A tyrosine, the first of two side by side on a helix, is the landmark of the site we are looking at. Glutamines, a methionine and a glutamate follow it, mixing greasy surface with hydrogen-bonding groups. The target is a BON domain-containing protein from a Planctomycetaceae bacterium.

Here is the target's sequence: MDAPQILTPQAPAPQILTEAVMLAARQDDAEQLQRKISNQTSGRIRDLRVEKIDEYLVISGRTSTYYVKQLASQIAMEELTNCELQNTIEVM

And here is our starting design, an 84-residue minibinder: SRRVILDILMPKSDDAEALAKAVAAAVKAILEAKGFKVEIEHVGPDEDDPNAIQARLSVEAEEKDEAFLRKLYLSVLEYLESQQ

Predicted complex (target, then binder):
């Protein structure tokens, strides 16, 4: 059996396309969680950001009560997959 | 069974430690009346937030009880918000 030539993929750069789709899906997941947290905390977290960085899901922002900060953590924990939660919301 | 931690946080104030102790005692009593084994592990300054007082409770619980404990925990935090 001769060693086959590596065929050019039918879709251009399938590895790059797969990475772009996976990155978009991960960003969309974080944006959906950010909207869910904002909605369920009634907009009480200023500068709310949800970002997935490596194995961490990082929540940041500012709020006036520990209740809202911990509520954000509970909402996020219901949707965690393969990552650890870091809640860096400042209470001021 | 498993060990469930309830970290009750509130802002520092002249009355915060006394309030934290009273809240911890009330939560412990409520949970013990329902049959849980509860320990108050810490009441005082929080190790991570220099502006917070922490009341930390440890509850021996089963997986089936986690929804109830979460609901109670959030209700306590909401009550403390109403006192600010």
């Amino acid at each position: 059996m001769d060693a086959p030539q590596i065929l050019t993929p039918q879709a251009p750069a399938p590895q790059i396309l797969t990475e772009a789709v996976m990155l978009a899906a991960r960003q969309d997941d974080a944006e959906q969680l950010q909207r869910k947290i904002s909605n369920q905390t009634s907009g009480r977290i200023r500068d709310l950001r949800v970002e997935k960085i490596d194995e961490y899901l990082v929540i940041s922002g500012r709020t006036s009560t520990y209740y809202v900060k911990q509520l954000a953590s509970q909402i996020a924990m219901e949707e965690l997959t393969n990552c650890e939660l870091q809640n860096t919301i400042e209470v001021m | 069974s498993r060990r469930v931690i309830l970290d009750i946080l509130m802002p520092k104030s002249d009355d915060a430690e006394a309030l934290a102790k009273a809240v911890a005692a009330a939560v412990k009593a409520i949970l013990e009346a329902k049959g849980f084994k509860v320990e108050i592990e810490h009441v005082g300054p929080d190790e991570d937030d220099p502006n917070a007082i922490q009341a930390r409770l440890s509850v021996e619980a089963e997986e089936k009880d986690e929804a109830f404990l979460r609901k109670l925990y959030l209700s306590v935090l909401e009550y403390l918000e109403s006192q600010q």

Every structure and every verdict on binding here comes from computation, and none has been checked by experiment. Each candidate carries one or more binder mutations and is compared with the working design, the best one so far.

We begin with M10Y in the binder's first strand and L77F, E78K and E81L in its second helix. Predicted binding is reduced. Neither this candidate nor the starting design can be placed reliably on the target, so there are no contacts to explain the difference. We keep the starting design.

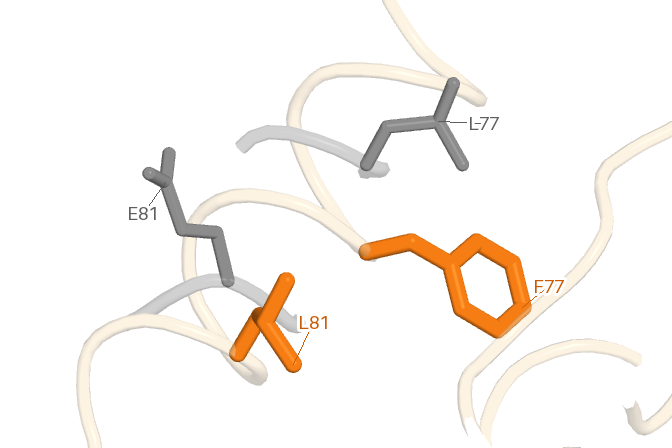
E81L and L77F, with old side chains gray and new ones orange; target residues are blue in these close-ups, but none is near enough to appear here. Dashes in these pictures mark polar contacts in a single prediction; only those that persist from model to model count as bonds in the text.

Now take R70S alone, in the second helix. Predicted binding is far stronger. With arginine the binder has no dependable placement; with serine it settles, and the serine's backbone hydrogen-bonds to the target's Q74. A plausible reading is that a small side chain lets the helix approach where a long one gets in the way. This becomes the working design.

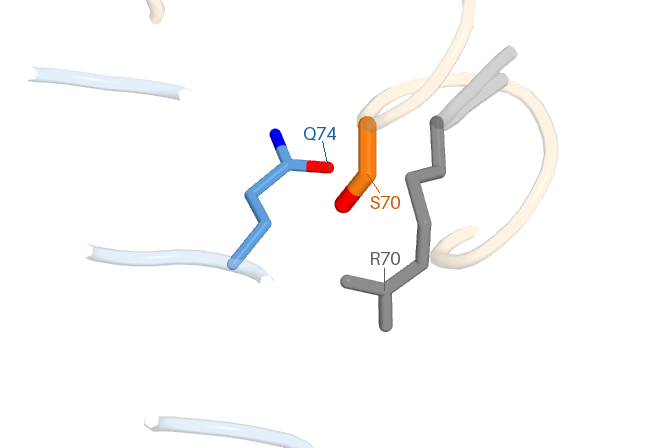
R70S beside the target's Q74.

Next come D49R, in a loop, and E78V and E81F, in the second helix. The predicted effect is strongly negative. In the working design, D49 hydrogen-bonds to the target's Y66 and the binder's E78 rests on target Y67. E81 forms a salt bridge with target R44, hydrogen-bonds to T65, and leans on T65 and Y67. The candidate gives up all three acids and has no reliable pose, though we cannot single out a cause. We set it aside.

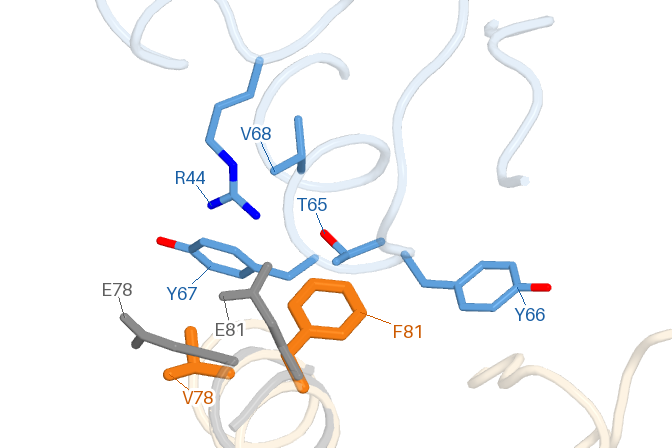
E81F and E78V overlaid on the working design's pose, with target R44, T65, Y66, Y67 and V68.

L9M, in the first strand, is predicted to be harmless, with essentially no change. Leucine and methionine both lie against the target's Y66, which suggests that either greasy side chain can cover the ring. Leucine stays.

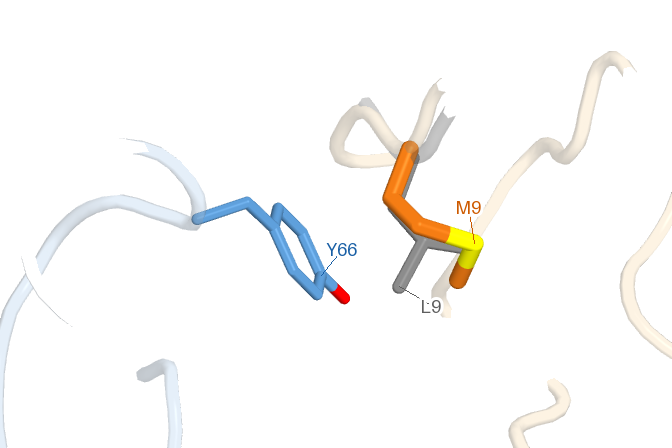
L9M beside the target's Y66.

With L77N, in the second helix, predicted binding is much weaker. The leucine nestles against target Y67 and Q70, whereas the asparagine version cannot be confidently placed. The two side chains are similar in size, so the likely problem is a polar amide where a nonpolar surface fits. We keep the leucine.

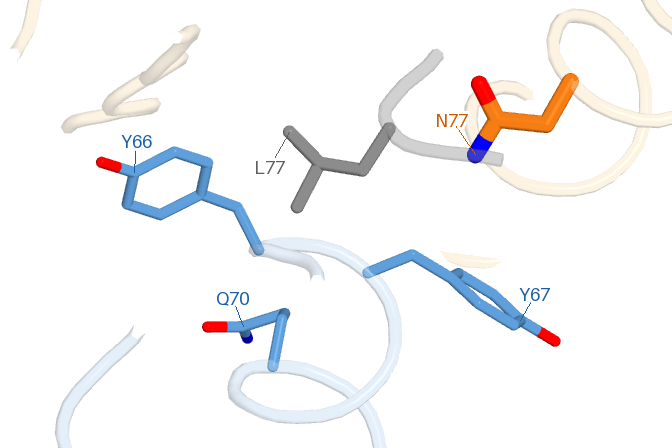
L77N overlaid on the working design's pose, with target Y66, Y67 and Q70.

Consider L9R in the first strand, A52S in the third and E81Y in the second helix. Together they are predicted to be very harmful. L9 covers the target's Y66 and A52 grazes it, and both turn polar, while the acid that pairs with target R44 disappears. Any of these could explain why the pose becomes uncertain. The candidate is dropped.

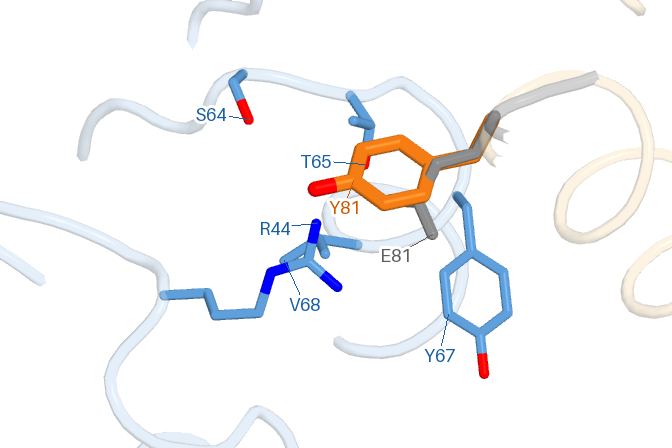
E81Y overlaid on the working design's pose, with target R44, S64, T65, Y67 and V68.

The next candidate combines A22S in the first helix with E66K and E78I in the second. Predicted binding is greatly improved. Position 22 stays clear of the target. The binder's E66 has no lasting contact, but K66 hydrogen-bonds to the backbone of target L80, a natural role for lysine's amino group. I78 only brushes target Y67, where the glutamate sat more firmly.

The pose also shifts. The binder's L6 gains target M77, and L9 gains K69 and Q70, while the binder's Y73 stops packing against Q70 and L74 leaves Y67 and Q70. The lysine is a tempting explanation, but the credit belongs to the set. All three mutations are carried forward.

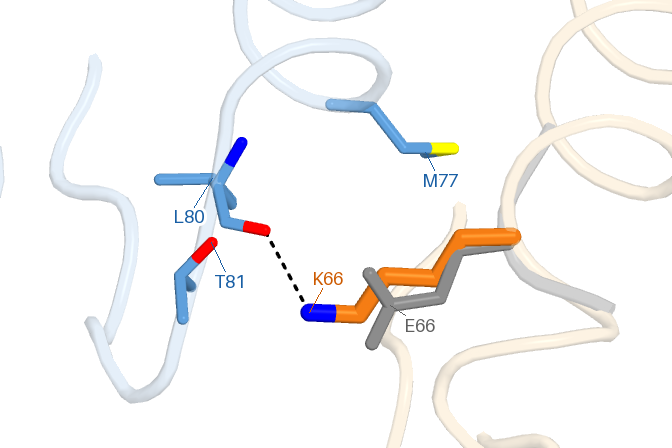
E66K, with the old binder overlaid on the new pose, near target M77, L80 and T81.

V4Y and L9P in the first strand, E63V and S70H in the second helix: here the predicted effect is sharply negative. V4 skims target M77, and E63 skims L80 and T81. More is at stake at L9, which lies across target Y66, K69 and Q70 and makes a backbone hydrogen bond to Q70, and at S70, which hydrogen-bonds to target Q74 and sits against M77 and E78. Proline tends to disrupt strands, and histidine may crowd the serine's niche. No trustworthy pose remains, and the working design stands.

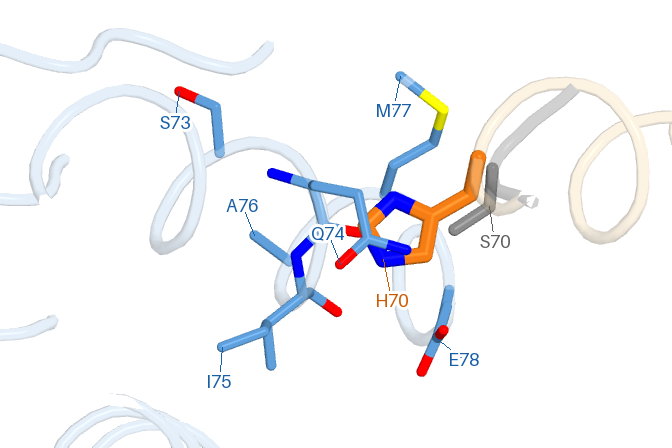
S70H overlaid on the working design's pose, with the target stretch from S73 to E78.

We turn to R2E and I5W in the first strand, with L74I and L77Y in the second helix. Predicted binding is greatly reduced. R2 lightly touches target T81, N82 and C83, and I5 lightly touches M77. L74 rests on target Q74, and L77 on Y67 and Q70. The candidate has no settled placement, perhaps because its new rings are too bulky, and we discard it.

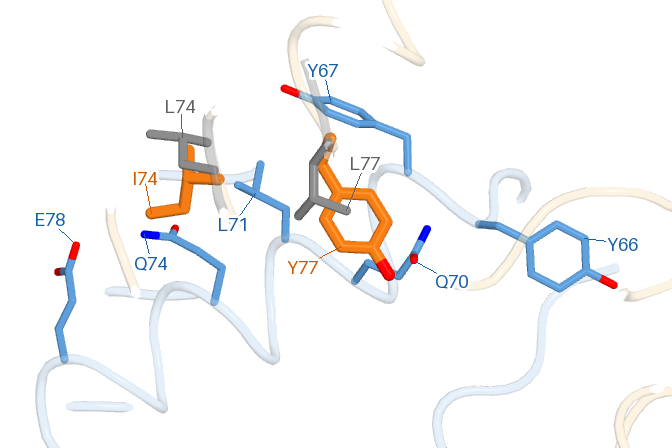
L77Y and L74I overlaid on the working design's pose, with target Y66, Y67, Q70, L71, Q74 and E78.

R2M in the first strand, D15E in the first helix, and F68Y and L80V in the second are together predicted to be helpful. Position 2 gives up its faint touch on target T81, N82 and C83, and the other three make no lasting target contact before or after. The contacts do not explain this gain. All four join the working design.

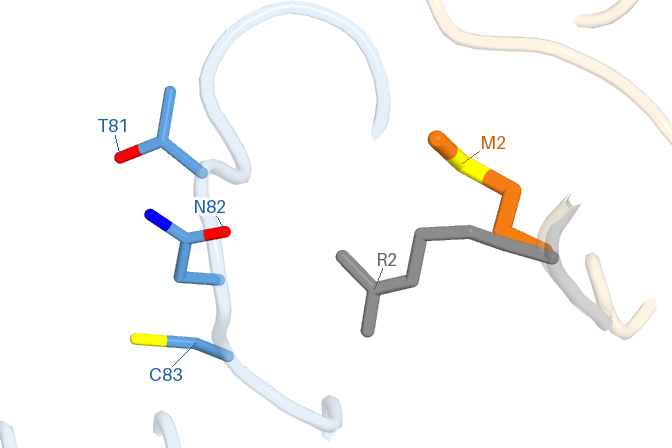
R2M near the target's T81, N82 and C83.

For M10V in the first strand, N51D in a loop and S70K in the second helix, predicted binding is far weaker. M10 and N51 only graze target Y66. S70, by now, hydrogen-bonds to both Q74 and E78 of the target and fits against M77. Lysine might seem a good partner for that glutamate, yet the candidate cannot be reliably placed. Its length is my suspect, as with the original arginine. We keep the working design.

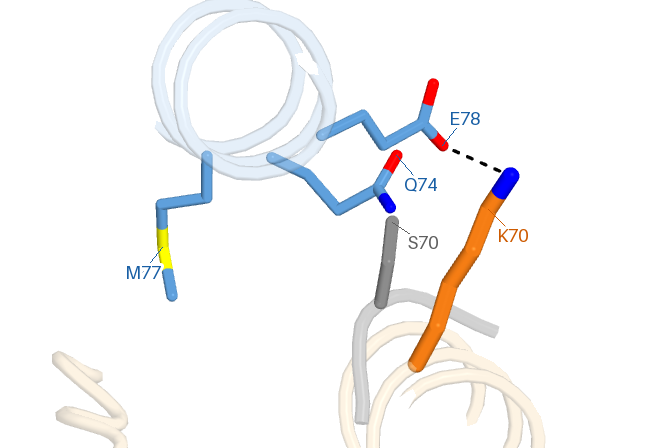
S70K with the target's Q74, M77 and E78.

Now M10V and S70K appear with Y73K and L74F, both in the second helix. This combination is predicted to be severely harmful. Besides the positions we just saw, it replaces Y73, which hydrogen-bonds to target Q70 and spreads over S73, Q74 and M77, and L74, which rests on Q74. The pose is again uncertain, and with M10V and S70K present we learn little about the other two. None is kept.

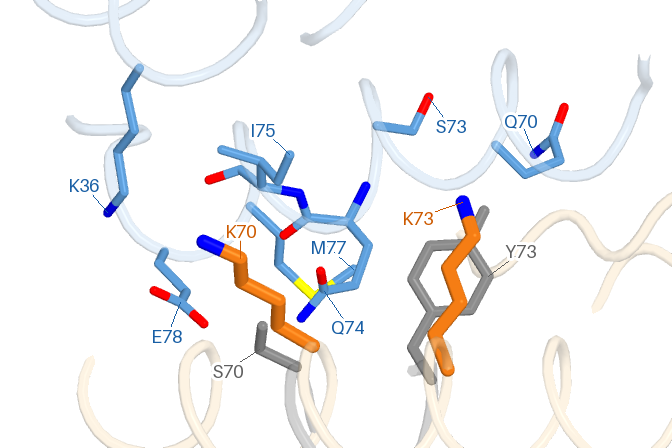
S70K and Y73K overlaid on the working design's pose, with target residues including Q70, S73, Q74, M77 and E78.

Take I5R and L9K in the first strand, N51H in a loop and Y73F in the second helix. Predicted binding is sharply reduced. I5 and N51 are marginal contacts, with target M77 and Y66 respectively. L9K puts a charge where leucine covers target Y66, K69 and Q70, and Y73F removes the hydroxyl available to bond with Q70. Either may contribute to the loss of a dependable pose. We move on without them.

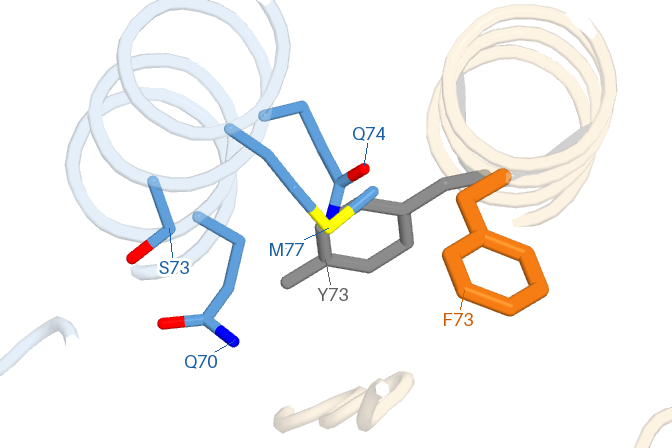
Y73F with the target's Q70, S73, Q74 and M77.

L6W, alone in the first strand, has a large negative predicted effect. The leucine just reaches target M77, and the tryptophan makes no lasting contact. The binder still docks, gaining a backbone hydrogen bond from L9 to target Q70 and contact between E81 and target T65. But V4 loses target M77, L9 loses K69, and K66 loses its bond to target L80. The large ring seems to unsettle its neighbours, so leucine remains.

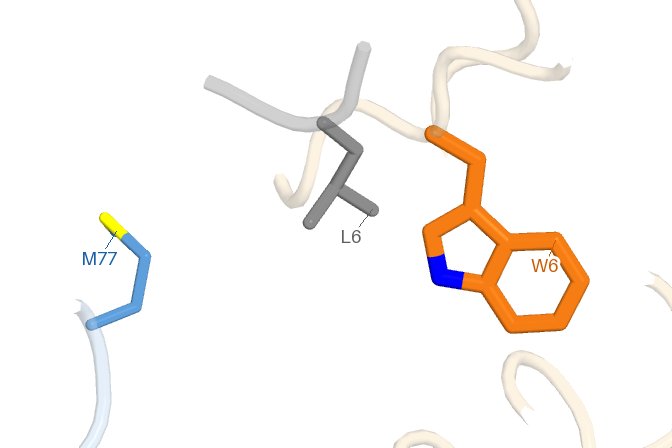
L6W near the target's M77.

With M10Q in the first strand, A52L in the third and I78R in the second helix, predicted binding is much reduced. M10 skims the target's Y66, A52 sits against it, and I78 now lies on Y67. A bigger residue at 52 or a charge at 78 could disturb the fit around these tyrosines, but the candidate gives no reliable pose to inspect. It is rejected.

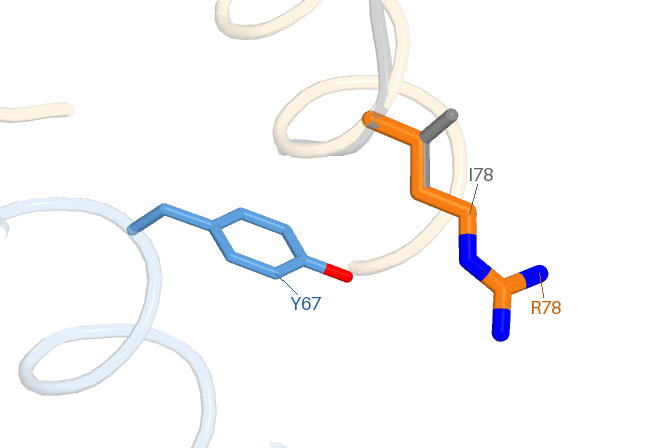
I78R overlaid on the working design's pose, beside target Y67.

Next are D7A in the first strand, D49N in a loop, and L74M and L77V in the second helix. The predicted effect is heavily negative. Position 7 goes from a backbone hydrogen bond with target Q70 to a glancing touch. N49 still hydrogen-bonds to target Y66 but no longer packs against it. M74 adds target Y67 and L71 to its contact with Q74, while the shorter V77 keeps Y67 and Q70 but loses L71.

Elsewhere, L9 gains a backbone bond to target Q70, and Y73 trades its hydrogen bond with Q70 for packing. S70 loses its backbone bond to target Q74, and E81 leaves Y67. The new contacts apparently fail to make up for the losses, and we keep the working design.

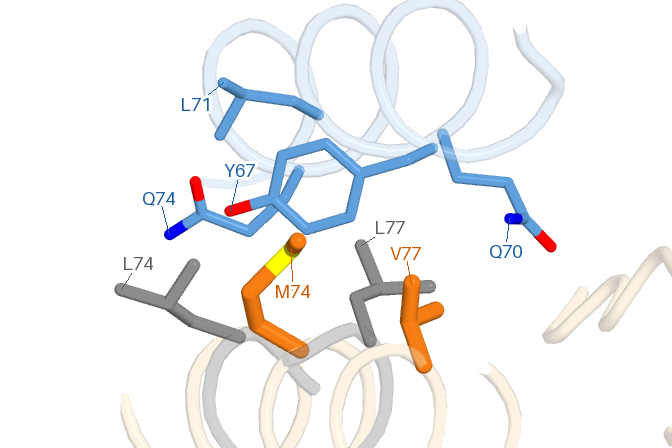
L77V and L74M with the target's Y67, Q70, L71 and Q74.

A52L in the third strand, with K66E, Y73R and L77T in the second helix, is predicted to be very harmful. All four alter contacts: A52 with target Y66, K66 with the backbone of L80, Y73 with Q70 and the patch around M77, and L77 with Y67, Q70 and L71. Glutamate cannot donate lysine's hydrogen bond, and threonine offers less greasy surface than leucine. The binder can no longer be placed with confidence, and the blame cannot be divided. These mutations are dropped.

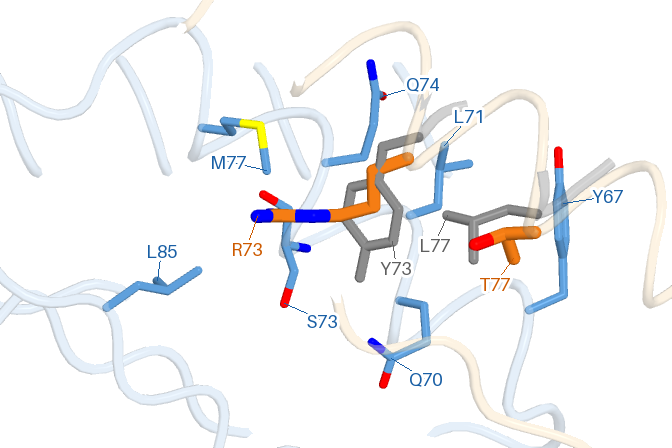
Y73R and L77T overlaid on the working design's pose, with target residues including Y67, Q70, L71, Q74 and M77.

That leaves the design carrying R2M, D15E, A22S, E66K, F68Y, R70S, E78I and L80V as the best overall. Its modelled interface is confident, and its predicted binding is far stronger than at the start.

Here is its sequence: SMRVILDILMPKSDEAEALAKSVAAAVKAILEAKGFKVEIEHVGPDEDDPNAIQARLSVEAEEKDKAYLSKLYLSVLIYVESQQ

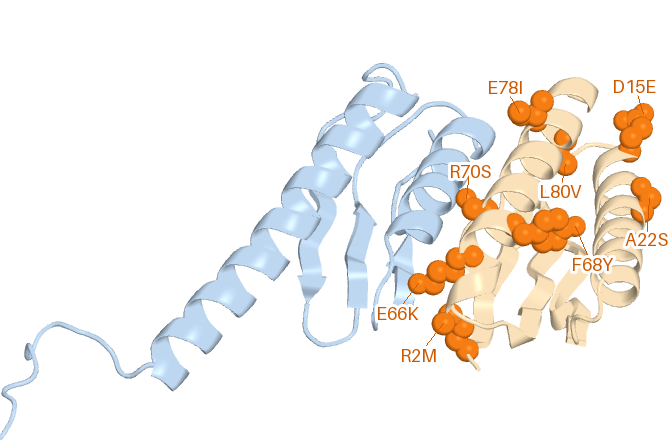
The whole final complex, target pale blue and binder pale orange, with side chains that differ from the start as orange spheres.

So what does this target want? The predictions favor a binder that lays a helix and a strand along the target's helix from Y66 to E78. Single mutations give the clearest guidance: a small serine at binder position 70, against target Q74, M77 and E78; a nonpolar leucine at 77, against Y67, Q70 and L71; and leucine or methionine at 9, over Y66.

The rest of the pattern is less directly tested. The binder's P11, D49 and small A52 surround target Y66, with D49 supplying a hydrogen bond, while I78 and E81 meet Y67. The backbone of D7 and the tyrosine at 73 hydrogen-bond to target Q70. That tyrosine and V4 cover target M77, L74 rests on Q74, and K66 reaches the backbone of target L80.

The predictions argue against arginine at binder position 70, asparagine at 77 and tryptophan at 6. More tentatively, since these come only in combinations, they disfavor other large residues at 70, charge or proline at 9, leucine at 52, and replacing Y73 or E81.